# Reading a Helical Binder Against a DUF6514 Family Protein

Target, a DUF6514 family protein from Clostridium (possibly one domain of it): MLVVESLKRNFYDENSQKEYFYRLTVKNYEDEDFYGIEIERHDFEKNNLVNIEREYMDYVETDRTKALELLEMVWENQVSPIHLIDILGAYSDNTIERYSLNKELFCV

Starting binder, a 63-residue minibinder: MSELAKRMMEFIKENYRKYKTEDEFDDYLQEDVGIYSLGFSLKELAQIFSLIDNLFEEKKKEQ

Predicted complex (target, then binder):
Amino acid sequence: MLVVESLKRNFYDENSQKEYFYRLTVKNYEDEDFYGIEIERHDFEKNNLVNIEREYMDYVETDRTKALELLEMVWENQVSPIHLIDILGAYSDNTIERYSLNKELFCV
Amino acid sequence: MSELAKRMMEFIKENYRKYKTEDEFDDYLQEDVGIYSLGFSLKELAQIFSLIDNLFEEKKKEQ
């Protein structure tokens, strides 16, 4: 797995802060590049790290431009790691299905 | 933003306090409301869950 792009977002209030890291990843599977998204959140209370949430999906998109658009969308909306799979799960399933269908058509 | 997404956001603002935790409310939205079957775009879902995160964060500050 290789991180191709990384974006950061900070949330602050009086006694707590959250740091969000949004990463676009790539991995090769059967000579095809698949882009994934990772979201990591660090929770601080009075400058002490008190919690880390992390989630990732490996097979979100095959087109880099579309993958970057998805990364920007989750970054712009401050998507939490706890919601990554809920929001993108069906999208990722569709990407995997398209790859499987295309592979059948070209393997004749 | 669709009218359905605006109505969902108002519904969320009116109902989130009925649930102790965000996980419980997320489960309610999935199981009882069917939020993932209503045709929201990815951006609309992200905005909806961002609202939920913010509301539960504000509720936590009211301790």

The site on the target is mixed. Helices supply M73, N77, H83, D86, I87, L88 and Y91, strands add D13 and K18, and a loop brings Q78, V79 and S80. So greasy side chains sit beside acids, a histidine and a lysine. The starting binder meets them mostly with helix 3: L42 lies against L88 and Y91, L45 against I87, F49 against H83 and I87, and K61 pairs with D13. Helix 2 adds D26, hydrogen-bonded to H83, and the loop between the helices places Y36 on D86.

Every structure and every effect below comes from a prediction model, not a measurement, and real binding may differ. Each round tests a replacement on the template, meaning the best design so far, which changes only when a round is predicted to improve on it.

## The edge near H83 and N77

What happens when E22, on helix 2 of the binder, is replaced in E22H?

This replacement is predicted to be harmful, so the starting design stays the template. E22 only grazes the target's I82 and H83, and H22 grazes H83 alone. Elsewhere, binder D53 gains a hydrogen bond to H83, while D26 loses its own and F49 no longer rests on I87. One likely reason is that the acid's negative charge suits the neighborhood of H83 better than a second histidine does.

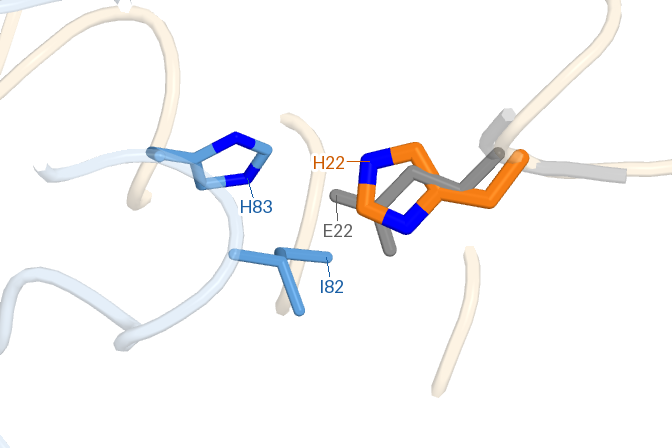
Close-up of E22H, with the old side chain in gray, the new one in orange, and target residues I82 and H83 in blue. Here and below, any dashes link polar atoms that lie close in one sampled model; the text counts only contacts that most of the models share.

Q47 sits on helix 3 near the target's N77. How does the shorter Q47A fare?

It is predicted to be harmful, and the template is unchanged. Both side chains make only slight contact with N77, and the binder's E57 even gains a hydrogen bond to target S16. The contacts therefore don't account for the result; alanine's lost length and polarity may matter.

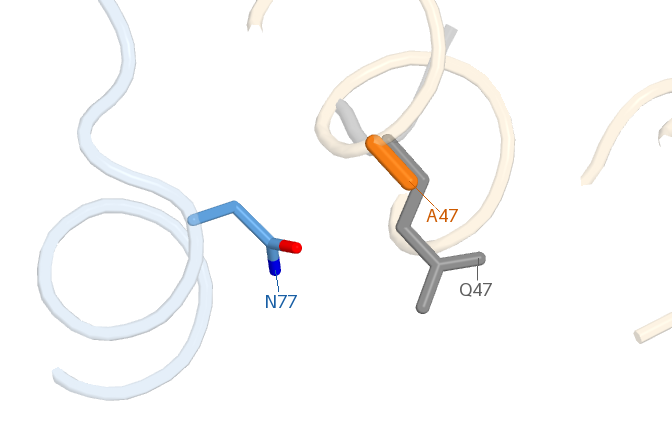
Close-up of Q47A beside target residue N77.

D26 on helix 2 holds a hydrogen bond to the target's H83. What if it becomes greasy, as in D26L?

The replacement is predicted to be harmless, with no real change either way, and it is not carried forward. L26 gives up the hydrogen bond but rests against H83 instead, and binder D53 picks up a hydrogen bond to the same histidine. The new contacts plausibly make up for the lost one.

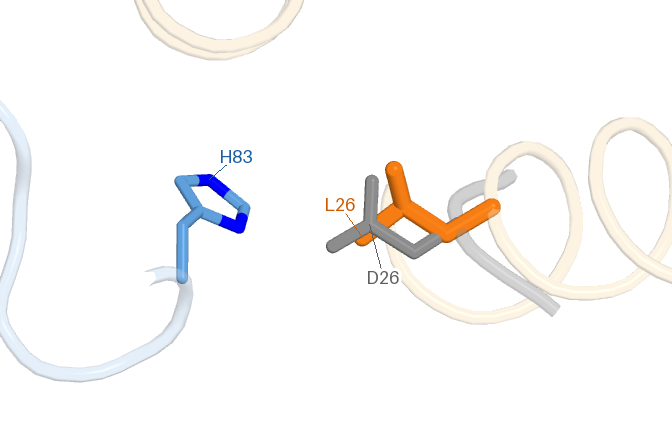
Close-up of D26L beside target residue H83.

## Position 42 and its neighbors

L42, on helix 3, lies against the target's L88 and Y91. What does L42P do?

It is predicted to be helpful, and the design with P42 becomes the template. Proline keeps the contact with L88 and Y91. Around it, binder A46 now also reaches I87, and the hydrogen bond to H83 passes from D26 to D53. Proline is still nonpolar but stiffer than leucine, which may help here, though the contacts alone do not prove it.

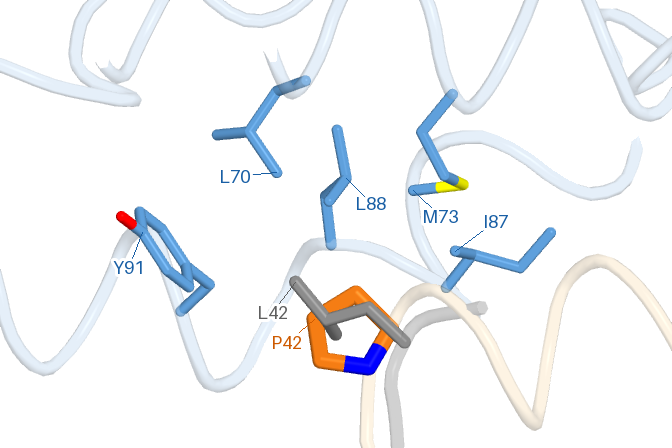
Close-up of L42P with target residues L70, M73, I87, L88 and Y91.

Two replacements now arrive together, E22R on helix 2 and Q47H on helix 3. What is the joint effect?

The pair is predicted to be very harmful, and the P42 template stands. Before the change, E22 lightly touches the target's H83 and Q47 lightly touches N77; afterwards the model finds no placement it trusts, so no new contacts can be read. Reversing the charge at 22, next to a histidine that can itself turn positive, is a plausible problem, but the round can't divide the blame between the two.

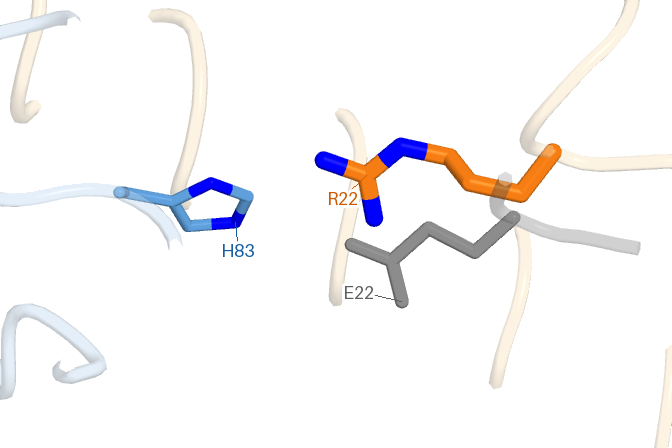
Close-up of E22R near target residue H83.

K43 on helix 3 lays its long chain against the target's M73. Does the smaller K43T change much?

It is predicted to be harmless, about level with the template, which is kept. T43 still rests on M73. Since the contact survives without the lysine's charge, that charge probably does little here.

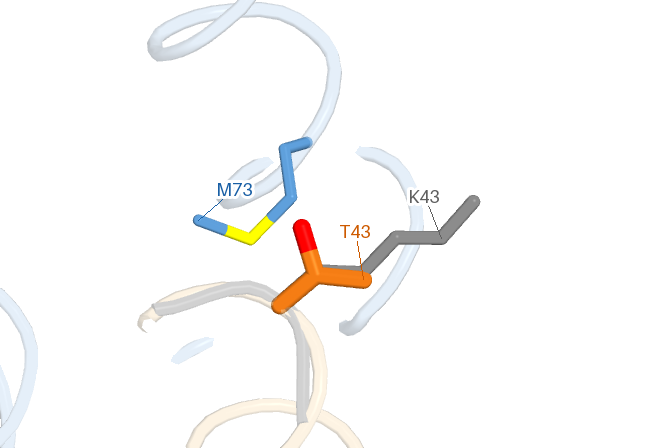
Close-up of K43T beside target residue M73.

Back at position 47, near N77, what does a positive charge do in Q47K?

The replacement is predicted to be harmful, and the template does not move. K47 touches N77 as lightly as Q47 does, but the neighboring A46 loses its contact with the target's I87. A charged side chain may sit less comfortably than a neutral one beside this partly greasy surface.

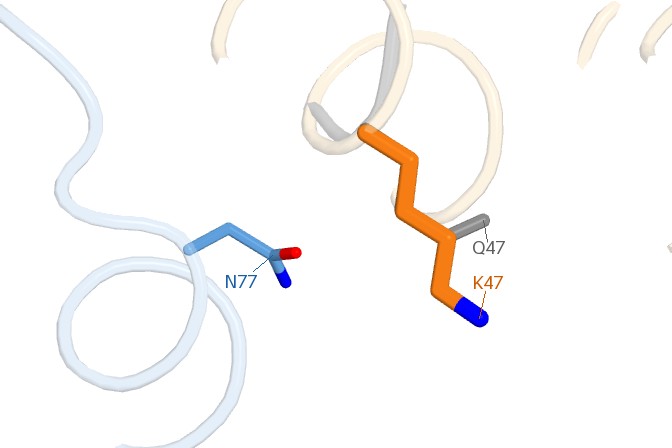
Close-up of Q47K beside target residue N77.

Next, E22T on helix 2 is combined with P42A on helix 3. How does the pair do?

Together they are predicted to be harmful, so P42 and E22 both stay. T22 grazes H83 much as E22 does. A42, however, has only faint contact with M73, I87 and L88, where P42 lies firmly on L88 and Y91. The hydrogen bond to H83 also shifts from D53 back to D26. Alanine's small size may explain the weaker contact, but the round cannot say which replacement costs more.

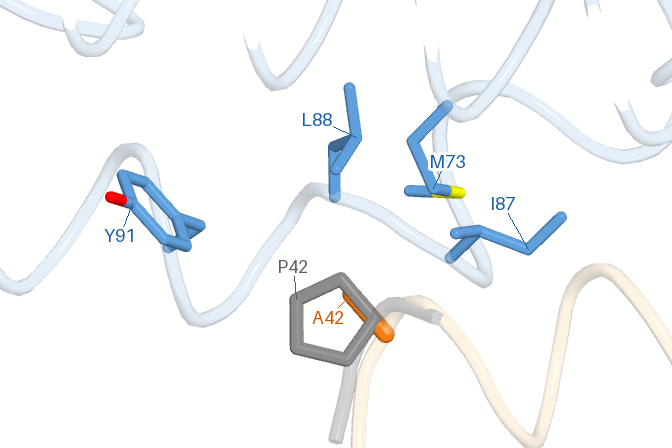
Close-up of P42A with target residues M73, I87, L88 and Y91.

D53, on helix 3, is hydrogen-bonded to the target's H83 in the template. What follows from D53G?

This one is predicted to be very harmful, and it is dropped. G53 has no lasting contact with the target. D26 takes up a hydrogen bond to H83, yet A46 loses I87 and K61 no longer rests on D13. Glycine has no side chain to reach H83 and tends to loosen a helix, which probably contributes.

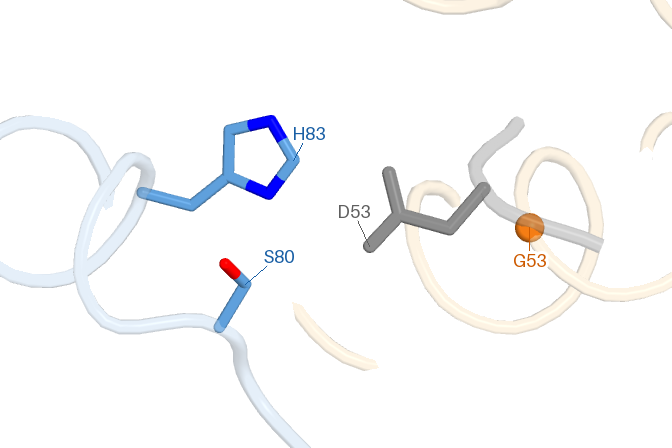
Close-up of D53G with target residues S80 and H83.

## The loop at D86 and the length of helix 3

Y36, in the binder's loop, both rests on the target's D86 and hydrogen-bonds to it. What does Y36L do?

It is predicted to be helpful, and the template now carries L36 along with P42. Leucine gives up the hydrogen bond but still rests on D86. Meanwhile Q30 on helix 2 gains a hydrogen bond to D86, and F49 comes to rest on it too. The slimmer side chain may leave room for these neighbors.

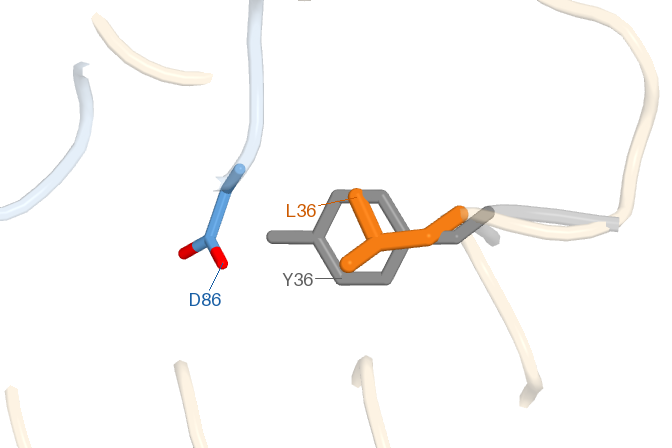
Close-up of Y36L beside target residue D86.

K43T is tried once more, now on the template with P42 and L36. Does the new background matter?

The replacement is again predicted to be harmless, and K43 is kept. T43 rests on M73 as before. The binder's K61 loses its salt bridge with the target's D13, but no clear cost shows, and the contacts give no firm reason why.

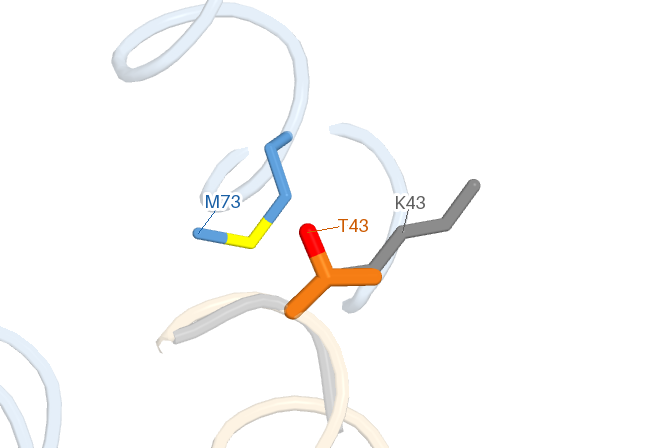
Close-up of K43T beside target residue M73 in the later template.

F49, on helix 3, lies against the target's H83, D86 and I87. What happens with F49R?

It is predicted to be very harmful, and F49 stays. The model no longer gives a pose worth trusting, so the arginine's contacts are unknown. Swapping a large aromatic ring for a charged chain probably sacrifices the greasy contact with I87, and the chance of pairing with D86 evidently does not make up for it.

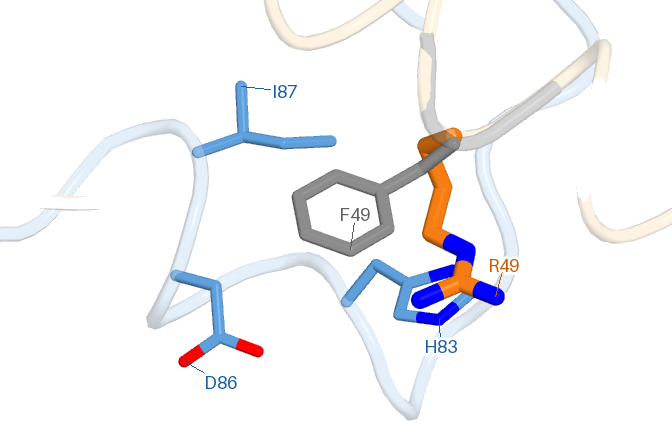
Close-up of F49R, with the variant laid onto the earlier design's pose, and target residues H83, D86 and I87.

E57, farther along helix 3, has a salt bridge with the target's K18, touches F11 and sits near the like-charged D13. What does the shorter acid in E57D do?

It is predicted to be harmless, and the template is unchanged. D57 keeps the salt bridge with K18 while losing the contact with F11 and the closeness to D13. Keeping the negative charge is probably what matters most here.

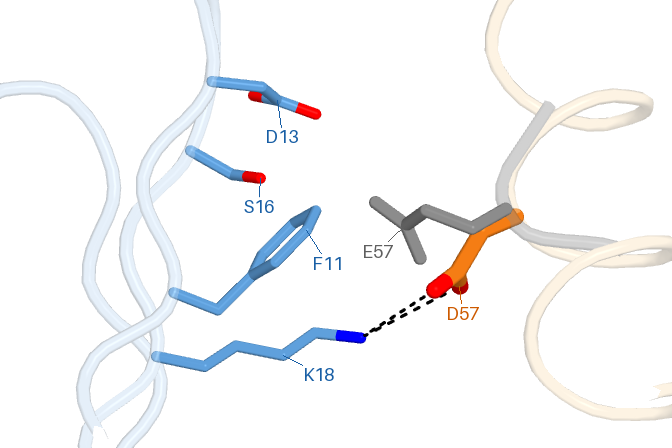
Close-up of E57D with target residues F11, D13, S16 and K18.

What if K43 is replaced by something much larger, as in K43W?

The change is predicted to be harmless, so K43 remains. W43 rests on M73 and also reaches the target's L70. The extra greasy contact brings no clear gain, perhaps because a position at the rim of the site counts for little.

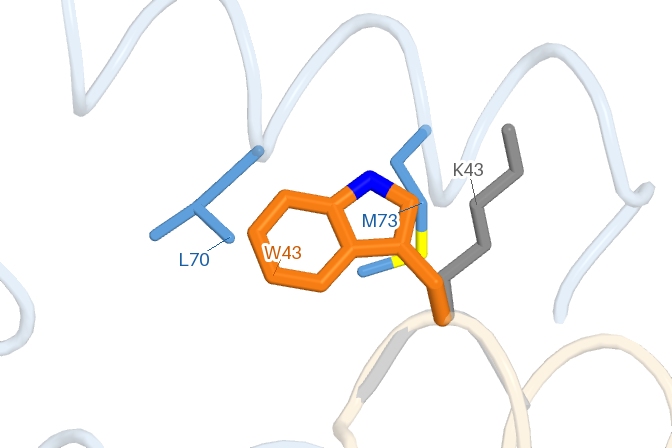
Close-up of K43W with target residues L70 and M73.

## Around H83, I87 and D86

In the current template D26 is hydrogen-bonded to the target's H83. How does D26H compare?

It is predicted to be harmless, and D26 is retained. H26 swaps the hydrogen bond for a side-by-side contact with H83. Perhaps an aromatic ring can replace the acid's polar contact with one of its own.

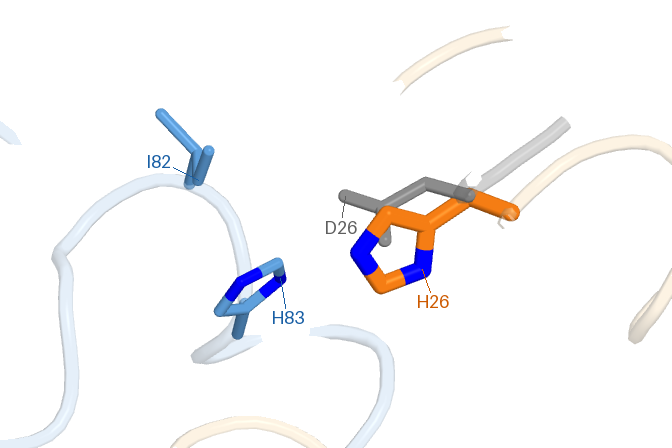
Close-up of D26H with target residues I82 and H83.

L45I and Q47M come as a pair on helix 3. What do they do?

The pair is predicted to be very harmful and is not adopted. In the template L45 lies on the target's I87 and Q47 lightly touches N77; with both replaced, the model gives no dependable pose. Isoleucine is as greasy as leucine but branches closer to the backbone, so its shape may fit less well, though this round cannot separate it from Q47M.

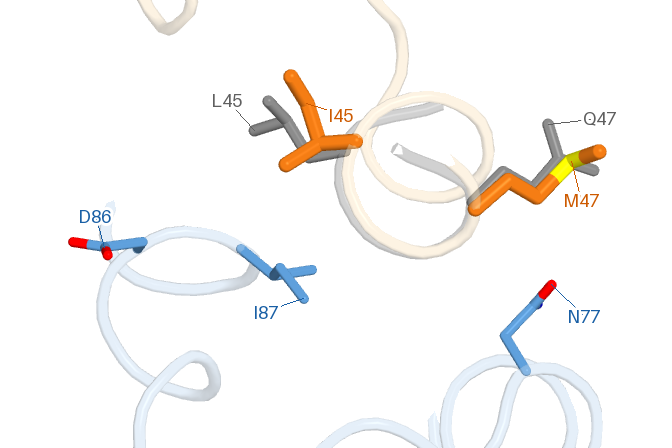
Close-up of L45I and Q47M with target residues N77, D86 and I87.

L36 sits in the loop against D86. Does an aromatic ring without a hydroxyl, in L36F, suit the spot?

It is predicted to be harmful, so L36 stays. F36 still rests on D86, but Q30 loses its hydrogen bond to that residue and F49 its contact. As with the original tyrosine, the ring's bulk may crowd out these neighbors.

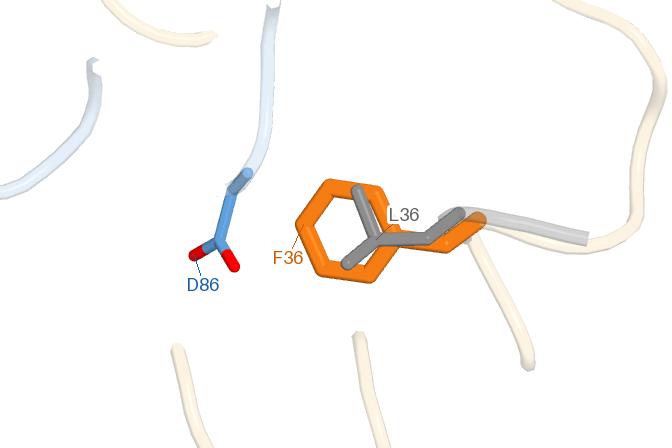
Close-up of L36F beside target residue D86.

Q30K on helix 2 and S50T on helix 3 are made together. What is their joint effect?

They are predicted to be helpful, and both enter the template beside P42 and L36. K30 rests on the target's D86 and forms a salt bridge with it, where Q30 had a hydrogen bond. T50 keeps the hydrogen bond that S50 makes to the backbone of N77. K61 no longer rests on D13. Opposite charges at K30 and D86 offer a natural reason, but S50T may share the credit.

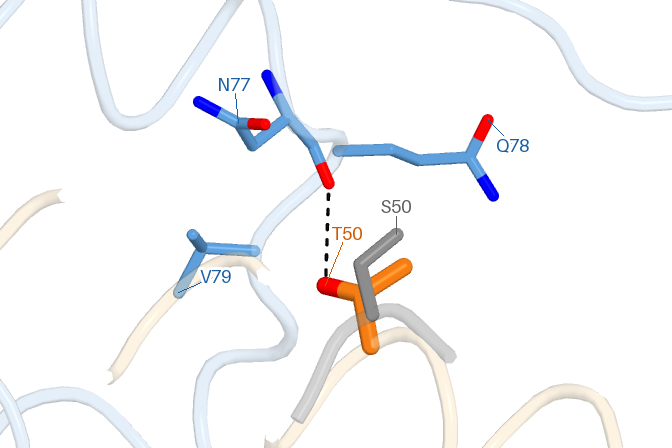
Close-up of S50T with target residues N77, Q78 and V79.

Finally, what does Q47M do on its own?

Alone, it is predicted to be harmless, and Q47 is kept. M47 touches N77 as lightly as glutamine does. Methionine has similar length and no charge, which may be why it is tolerated. The result also casts suspicion on L45I in the earlier pair, although the template has changed since then.

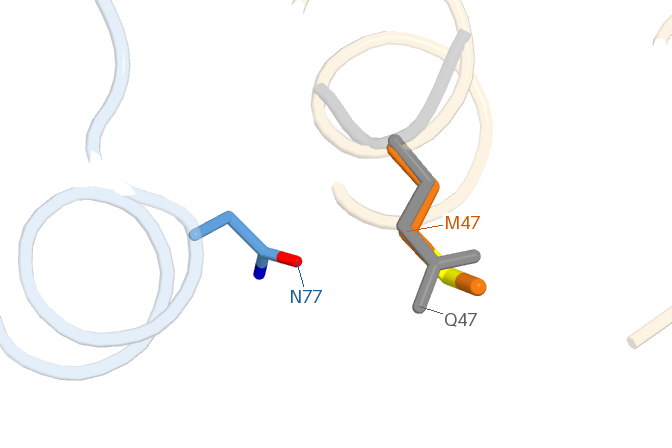
Close-up of Q47M beside target residue N77.

## The finished interface

The best design carries Q30K, Y36L, L42P and S50T, and is predicted to be far better than the starting one: MSELAKRMMEFIKENYRKYKTEDEFDDYLKEDVGILSLGFSPKELAQIFTLIDNLFEEKKKEQ

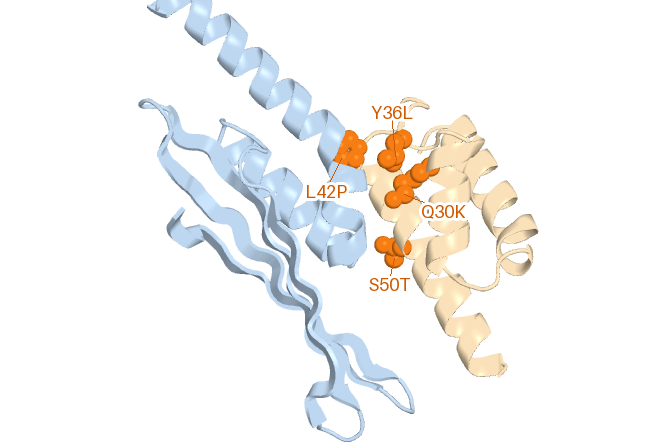
The whole final complex, with the target in pale blue, the binder in pale orange, and the side chains that differ from the start as orange spheres.

## What this target wants from a binder

The predictions favor a greasy stripe along helix 3. Position 49 wants its large aromatic ring against H83, D86 and I87, and arginine there is predicted to be very harmful. Position 45 holds leucine on I87; isoleucine looks risky, though it was tested only alongside Q47M. Position 42 favors proline over leucine against L88 and Y91, and alanine seems too small, with the caveat that it came with E22T.

Around D86, a leucine at 36 is favored over either aromatic ring tried. A lysine at 30 suits the acid's charge, and a small hydroxyl side chain at 50, serine or threonine, keeps the hydrogen bond to N77's backbone; how much each of the two newer residues adds is unresolved.

Near H83, the predictions favor keeping the acid at 53 and avoiding glycine. Position 26 is forgiving, accepting aspartate, leucine or histidine. Position 22 is best left as glutamate: histidine is predicted to hurt by itself, while arginine and threonine were tried only in losing pairs.

At the rim, 43 tolerates lysine, threonine or tryptophan. Position 47 accepts glutamine or methionine, but not the short alanine or the charged lysine. At 57, either acid can pair with K18. Overall, the advice is to protect the greasy core first, match charges around it, and expect little from the rim.